Side-chain substitutions in a nanobody against a PIN domain-containing protein

The target is a PIN domain-containing protein, or one domain of it: MSGALVLDSEGLAKAVQRDREVHEWLVAAREADLPVVTSAAVLVEVMHPRINDAALRWTLSRLRVEPVTQALAQSAAALLRAAGLHGHKYAIDAMLCATALQQPGRVTVLTPDVEDVGLLTAGHTRVVAAKV

The starting nanobody, numbered sequentially along its chain, is: EVQLVESGGGVVQPGGSLRLSCAASGFTFSSYIMSWVRQAPGKGPEWVSSIIHDGVIKLYADSVKGRFTISRDNSKNTLYLQMNSLRPEDTALYYCARDKGQGMSVNGRVSSQGTLVTVSS

The predicted pose of the binder on its target:
């Protein structure tokens, strides 16, 4: 059964910064041949002017960045409606969760917002959140 | 309703081995990240190891890497910790937890009495 490790904005930012905890997750995923995935929407929050461009480019080369299609955006909107969450505040989280739900198998999402991911993926027990 | 029951602790000499078990019930075990946490007398809780829901990723505290192995059997709703090359500083109450703590730290949401491991001559 295939699976994935999914990084939200903070997870990706910490990967770029070589945060010790996120690094350990990435090493373990690589040793297990588990793909590491994020959403293109996450880049909006991560690619700010003060980021280390070389570190970012290195990090992105080692993971899959999934596009935000119209269908994905519509799925994210449906997740927001089901969770009762306001779209402008949670839009990137919803697109990331929709991306996670498109991955086959069992998915782990690295996020500081375990509660929000839990609400957005409610009823999908194959998706779990791990706080970073 | 949610229950975690630890077993397998005991008294062992330095260099010895023990295998801890955690029997889970009252929730869908295979859908949760599971952790081992320990608490030595007079100290705060210390995260030991975590394992994701299908067991593919395992994480360890630096103090136990290479000596401890976490595993799970989702068909038996059971979490395990194989502890080898035990040291006196491993002496602690060990318990399992359903949630991983922030920053590889303790944040167990559901635990029970734990199982005591004493490493001494």
């Amino acid at each position: 059964m295939s699976g994935a490790l999914v990084l939200d904005s903070e997870g990706l930012a910490k990967a770029v910064q070589r945060d010790r905890e996120v690094h350990e997750w990435l090493v373990a995923a690589r040793e297990a041949d588990l793909p590491v995935v994020t959403s293109a929407a996450v880049l909006v929050e991560v690619m700010h002017p003060r980021i280390n461009d070389a570190a970012l480019r290195w990090t992105l080369s080692r993971l899959r960045v999934e596009p935000v299609t119209q269908a994905l955006a519509q799925s994210a909107a449906a997740l927001l409606r089901a969770a009762g969450l306001h779209g402008h505040k949670y839009a990137i989280d919803a697109m990331l969760c929709a991306t996670a739900l498109q991955q086959p198998g069992r998915v782990t999402v690295l996020t500081p917002d375990v509660e929000d991911v839990g609400l957005l993926t409610a009823g999908h027990t194959r998706v779990v959140a791990a706080k970073v | 309703e949610v229950q975690l029951v630890e077993s397998g602790g005991g008294v062992v000499q330095p260099g010895g081995s023990l295998r801890l078990s955690c029997a889970a019930s009252g929730f869908t075990f295979s859908s949760y990240i599971m952790s081992w946490v320990r608490q030595a007398p007079g100290k705060g809780p210390e995260w030991v190891s975590s394992i994701i829901h299908d067991g593919v990723i395992k994480l360890y505290a630096d103090s136990v890497k290479g000596r401890f192995t976490i595993s799970r059997d989702n068909s038996k709703n059971t979490l395990y910790l194989q502890m080898n090359s035990l040291r006196p500083e491993d002496t602690a109450l060990y318990y399992c937890a359903r949630d991983k703590g922030q920053g590889m730290s303790v944040n167990g949401r559901v635990s029970s009495q734990g199982t005591l491991v004493t490493v001494s001559s």

All structures and binding outcomes here are computed predictions, with no experimental measurement behind them.

(1) Carrying L59T and K100W, the binder is predicted to bind worse than the running best, here the starting design. Binder Leu59 originally rests on target Trp25, while Lys100 has no steady partner. The mutant cannot be placed reliably on the target, so lost packing and added bulk both remain possible causes.

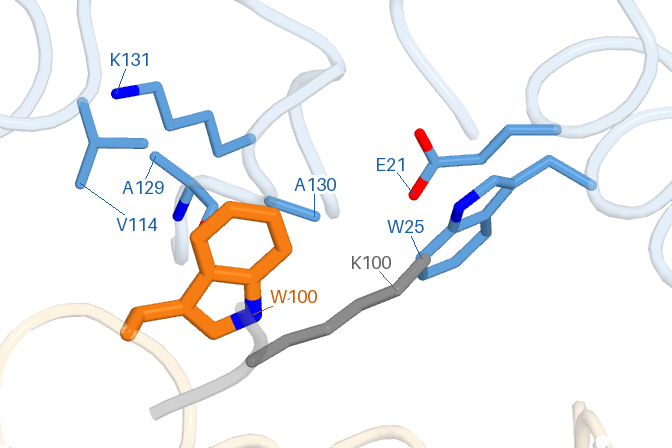
K100W laid onto the earlier pose, with the old side chain gray, the new one orange and target residues, including Trp25 and Lys131, blue. Here and below, any dashes link polar atoms that lie close in one sampled model; the discussion ignores those that don't recur across predictions.

(2) What the I33T and I52W mutant does to predicted binding is reduce it. Binder Ile33 lies against target Val128 and Ala130, and Ile52 against target Trp25. No dependable complex emerges after substitution. Polarity at 33 or crowding at 52 could disturb this hydrophobic packing, but their effects cannot be separated.

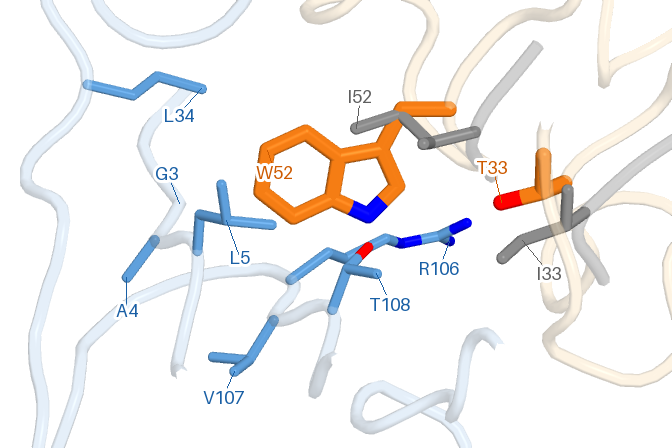
I52W and I33T, with target residues including Leu5, Leu34 and Thr108.

(3) Should the binder carry K58S, its affinity is expected to hold about steady. Lysine and serine alike only graze target Ala28, suggesting that this position contributes little. The substitution is not kept.

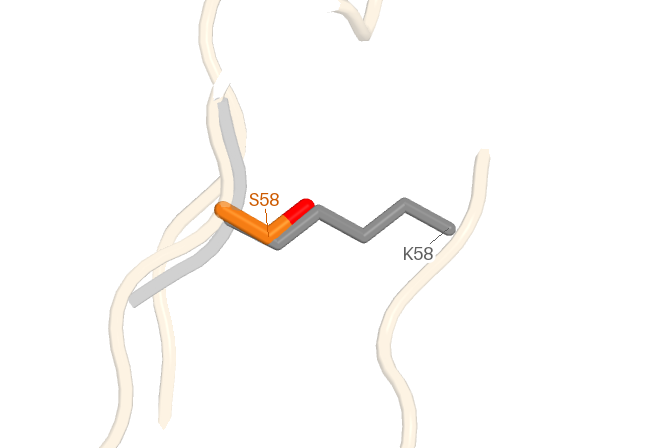
K58S, with no target residue near enough to draw.

(4) The pair H53W and M104F is a predicted loss for binding. Binder His53 contacts target Arg106 and Val128 and hydrogen-bonds to the Arg126 backbone. Binder Met104 lies along target Glu21 and Glu24, with a backbone hydrogen bond to Glu21. With the two larger rings, the binding mode is uncertain, and neither alone can be blamed.

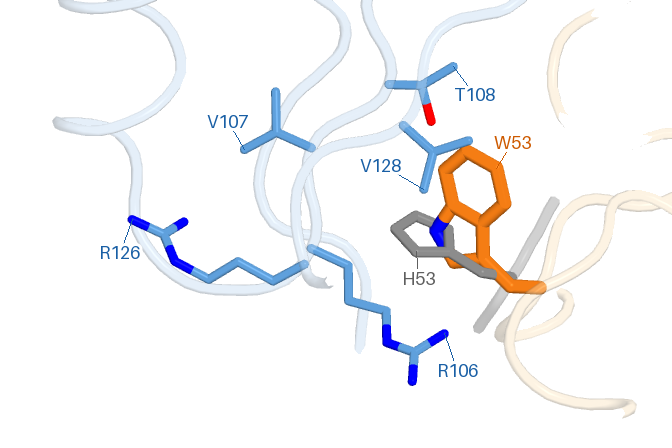
H53W, with target residues including Arg106, Arg126 and Val128.

(5) In this binder, H53F reduces predicted binding. Phenylalanine retains a flat ring but lacks the nitrogens that let histidine bond to the backbone of target Arg126. That may explain the loss, although the mutant's contacts cannot be assigned with confidence. The starting design remains the running best.

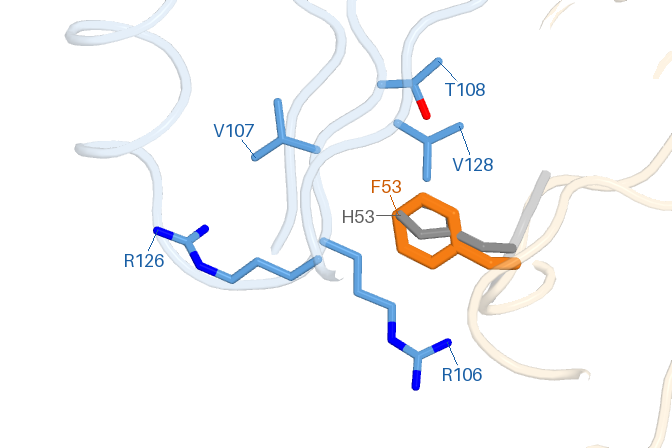
H53F, with target residues including Arg106, Arg126 and Val128.

(6) Carrying I33F and G101N, the binder is predicted to bind far better, and becomes the running best. Binder Phe33 keeps isoleucine's contact with target Ala130 and exchanges Val128 for Trp25. Where Gly101 merely brushes target Lys131, Asn101 meets Val114, hydrogen-bonds to the Ala129 backbone and pairs backbone to backbone with Lys131. Aromatic packing and bonding along the target strand may both contribute, evidently outweighing the loss of the His53 bond to target Arg126 and the Ile57 contact with target Ala29.

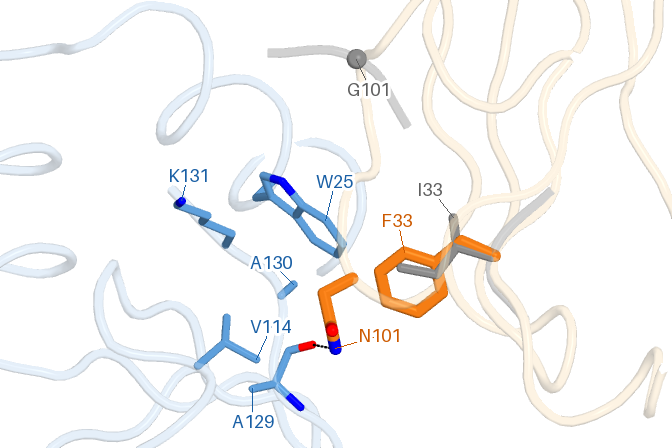
G101N and I33F, with the old binder laid onto the new pose beside target Trp25, Val114 and Ala129 to Lys131.

(7) What I52T does to predicted binding, relative to the running best, is reduce it sharply. Binder Ile52 sits against target Trp25, whereas the mutant finds no convincing placement. Threonine is smaller and more polar, and in this background may leave the indole ring too little hydrophobic support.

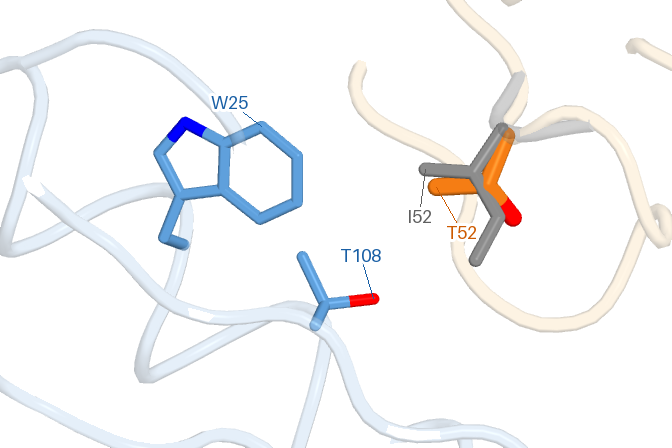
I52T laid onto the earlier pose, with target Trp25 and Thr108.

(8) Should the binder carry D54Q, its affinity is expected to fall. Both residues lie against target Arg106, and the mutant even adds contacts from binder Phe33 and Val56 to target Val128 and Ala32, respectively. Packing therefore does not explain the decline. Removing a negative charge beside arginine might, though no salt bridge is modelled there.

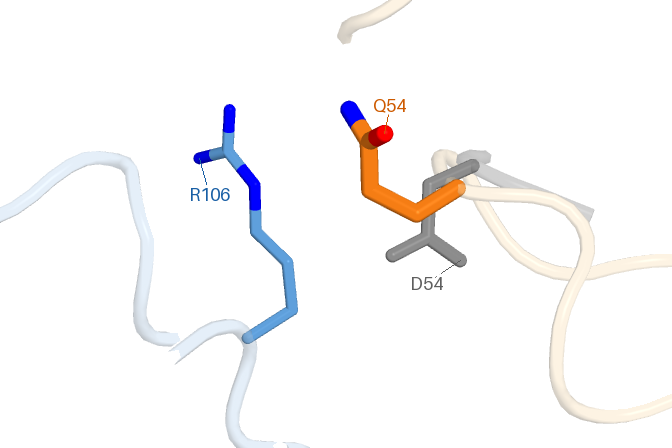
D54Q beside target Arg106.

(9) I52V is a large predicted loss for binding. Valine still touches target Trp25, and binder Phe33 gains target Val128, so the contacts offer no clear explanation. Being one carbon smaller, valine may fill the space beside Trp25 less completely in this background.

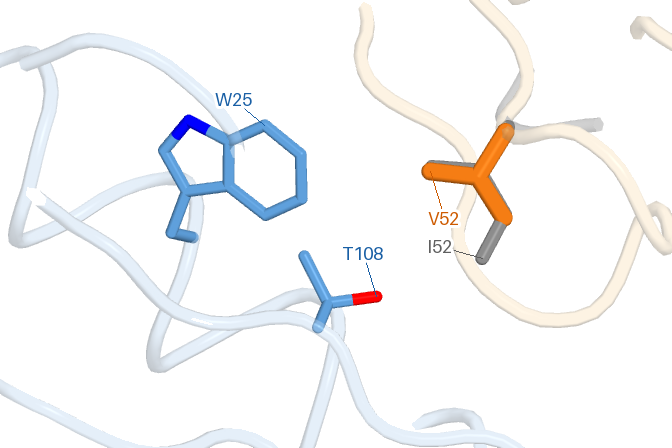
I52V beside target Trp25 and Thr108.

(10) In this binder, G103P boosts predicted binding and is carried forward. Gly103 scarcely reaches target Trp25, whereas proline presses against it, and binder Met104 now meets it too. Proline plausibly supplies both a nonpolar surface for the indole and a stiffer loop.

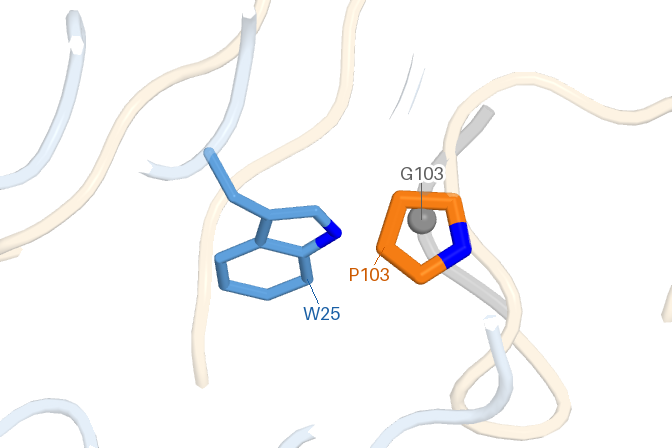
G103P beside target Trp25.

(11) Carrying I52T, the Pro103 binder is predicted to bind better, and becomes the running best. Thr52 preserves the contact with target Trp25, and two hydrogen bonds of the starting design return: the Ser30 backbone to target Arg106, and His53 to the target Arg126 backbone. Only Pro103 distinguishes this sequence from mutant 7, so the effect of threonine depends on it. With proline supporting Trp25, a smaller residue at 52 may let the neighbouring loops settle against the target.

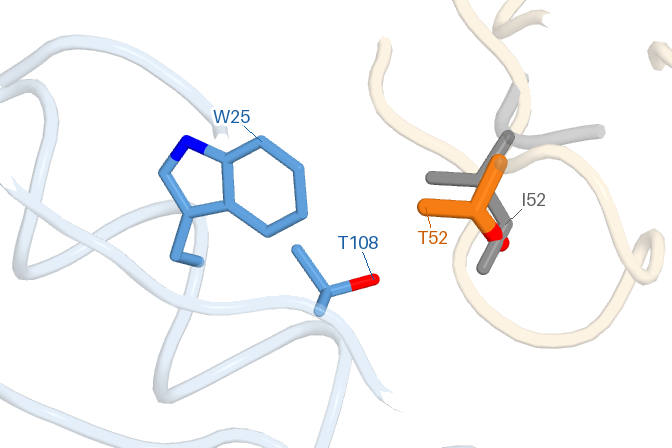
I52T beside target Trp25 and Thr108.

(12) What H53F does to the predicted binding of this running best is reduce it greatly. Phe53 maintains the packing against target Arg106 and Val128 but forfeits the bond to Arg126, and binder Ser30 loses its bond to Arg106. As in mutant 5, a ring without hydrogen-bonding capacity appears insufficient.

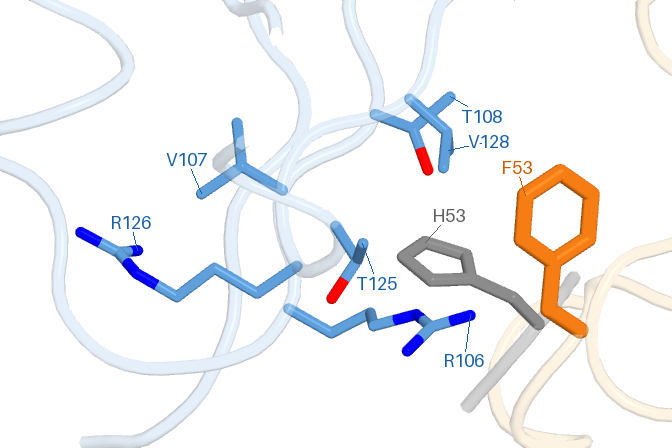
H53F, with target residues including Arg106, Thr125, Arg126 and Val128.

(13) Should the binder carry M104H, its computed affinity falls. Methionine spans target Glu21 and Glu24, while histidine reaches only Glu21, and binder Leu59 also parts from Glu24. A flexible chain probably follows this helix surface better than a rigid, polar ring.

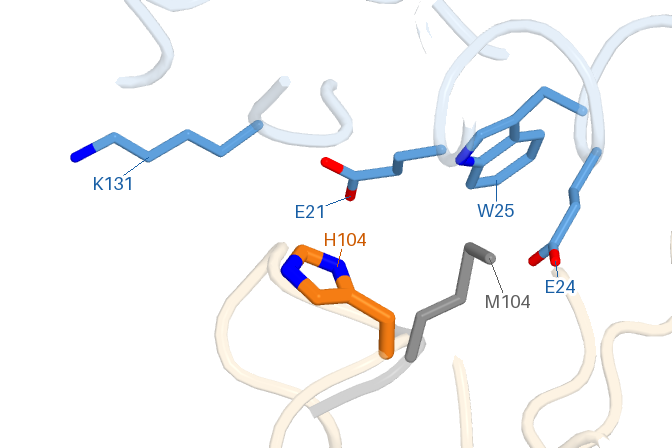
M104H, with target Glu21, Glu24, Trp25 and Lys131.

(14) P103I is a large loss for modelled binding. Isoleucine retains proline's contact with target Trp25 but not with Ala130. The hydrogen bonds from binder Ser30 and His53 also disappear, as does His53 packing against target Arg106. These wider losses suggest that proline's shape helps position the binder in a way that hydrophobicity alone cannot.

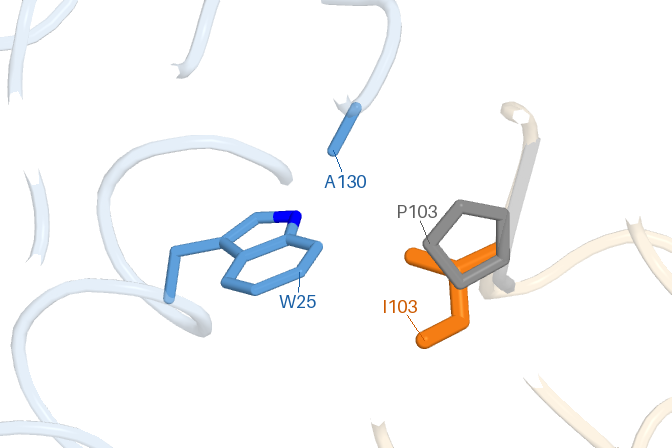
P103I beside target Trp25 and Ala130.

(15) In this binder, D54S strongly reduces predicted binding. Asp54 rests against target Arg106, and the serine mutant yields no trustworthy complex. Like glutamine, serine is polar but neutral, which supports the inference that charge matters here.

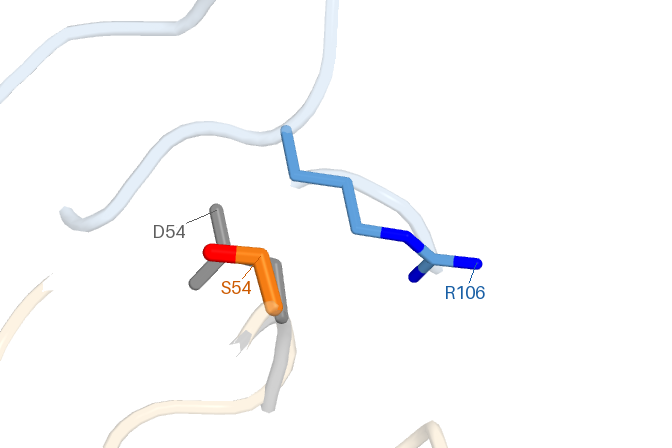
D54S laid onto the earlier pose, with target Arg106.

(16) Carrying D54Y and L59H, the binder is predicted to bind far worse than the running best. Beforehand, Asp54 contacts target Arg106, and Leu59 target Glu24 and Trp25. The mutant's arrangement is unresolved. The outcome agrees with the other Asp54 replacements, but the share due to His59 is unknown.

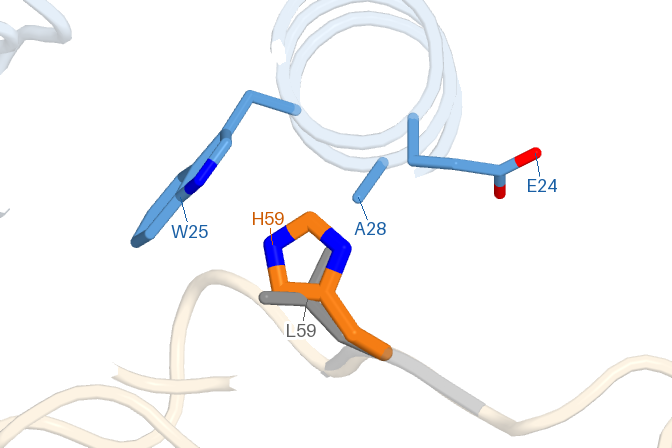
L59H laid onto the earlier pose, with target Glu24, Trp25 and Ala28.

The best design overall is mutant 11, which carries I33F, I52T, G101N and G103P and is predicted to bind far better than the starting design: EVQLVESGGGVVQPGGSLRLSCAASGFTFSSYFMSWVRQAPGKGPEWVSSITHDGVIKLYADSVKGRFTISRDNSKNTLYLQMNSLRPEDTALYYCARDKNQPMSVNGRVSSQGTLVTVSS

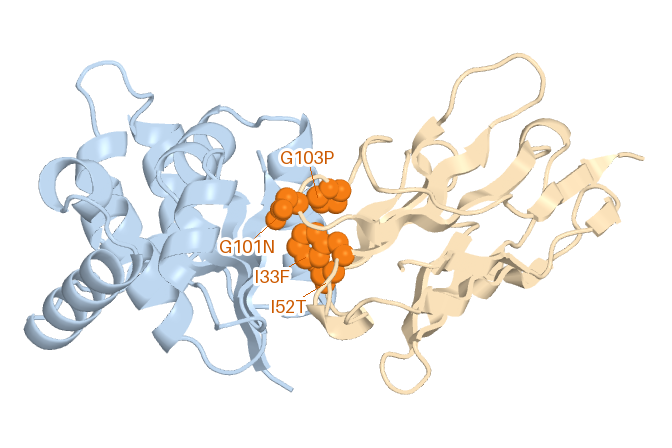
The final complex, with the target pale blue, the binder pale orange and side chains that differ from the start as orange spheres.

The predictions favour a binder that surrounds target Trp25 while engaging the strand from Val128 to Lys131. In the confidently modelled final interface, binder Phe33, Thr52, Ile57, Leu59 and Pro103 all meet Trp25. An aromatic ring at 33 and a hydrogen-bonding asparagine at 101, assessed only together, cover the strand, and proline at 103 links Trp25 to Ala130. Position 52 depends on context, preferring isoleucine with Gly103 and threonine with Pro103.

Around target Arg106, the predictions favour histidine at 53 and aspartate at 54. Along the target helix they favour flexible methionine at 104, while binder Asp62 and Lys65, neither varied here, form salt bridges with target Arg20 and Glu24, respectively. They disfavour phenylalanine at 53, neutral replacements at 54, isoleucine at 103 and histidine at 104. Polar replacements of Leu59 also fare poorly, but appear only alongside other substitutions, so the case for leucine is less certain.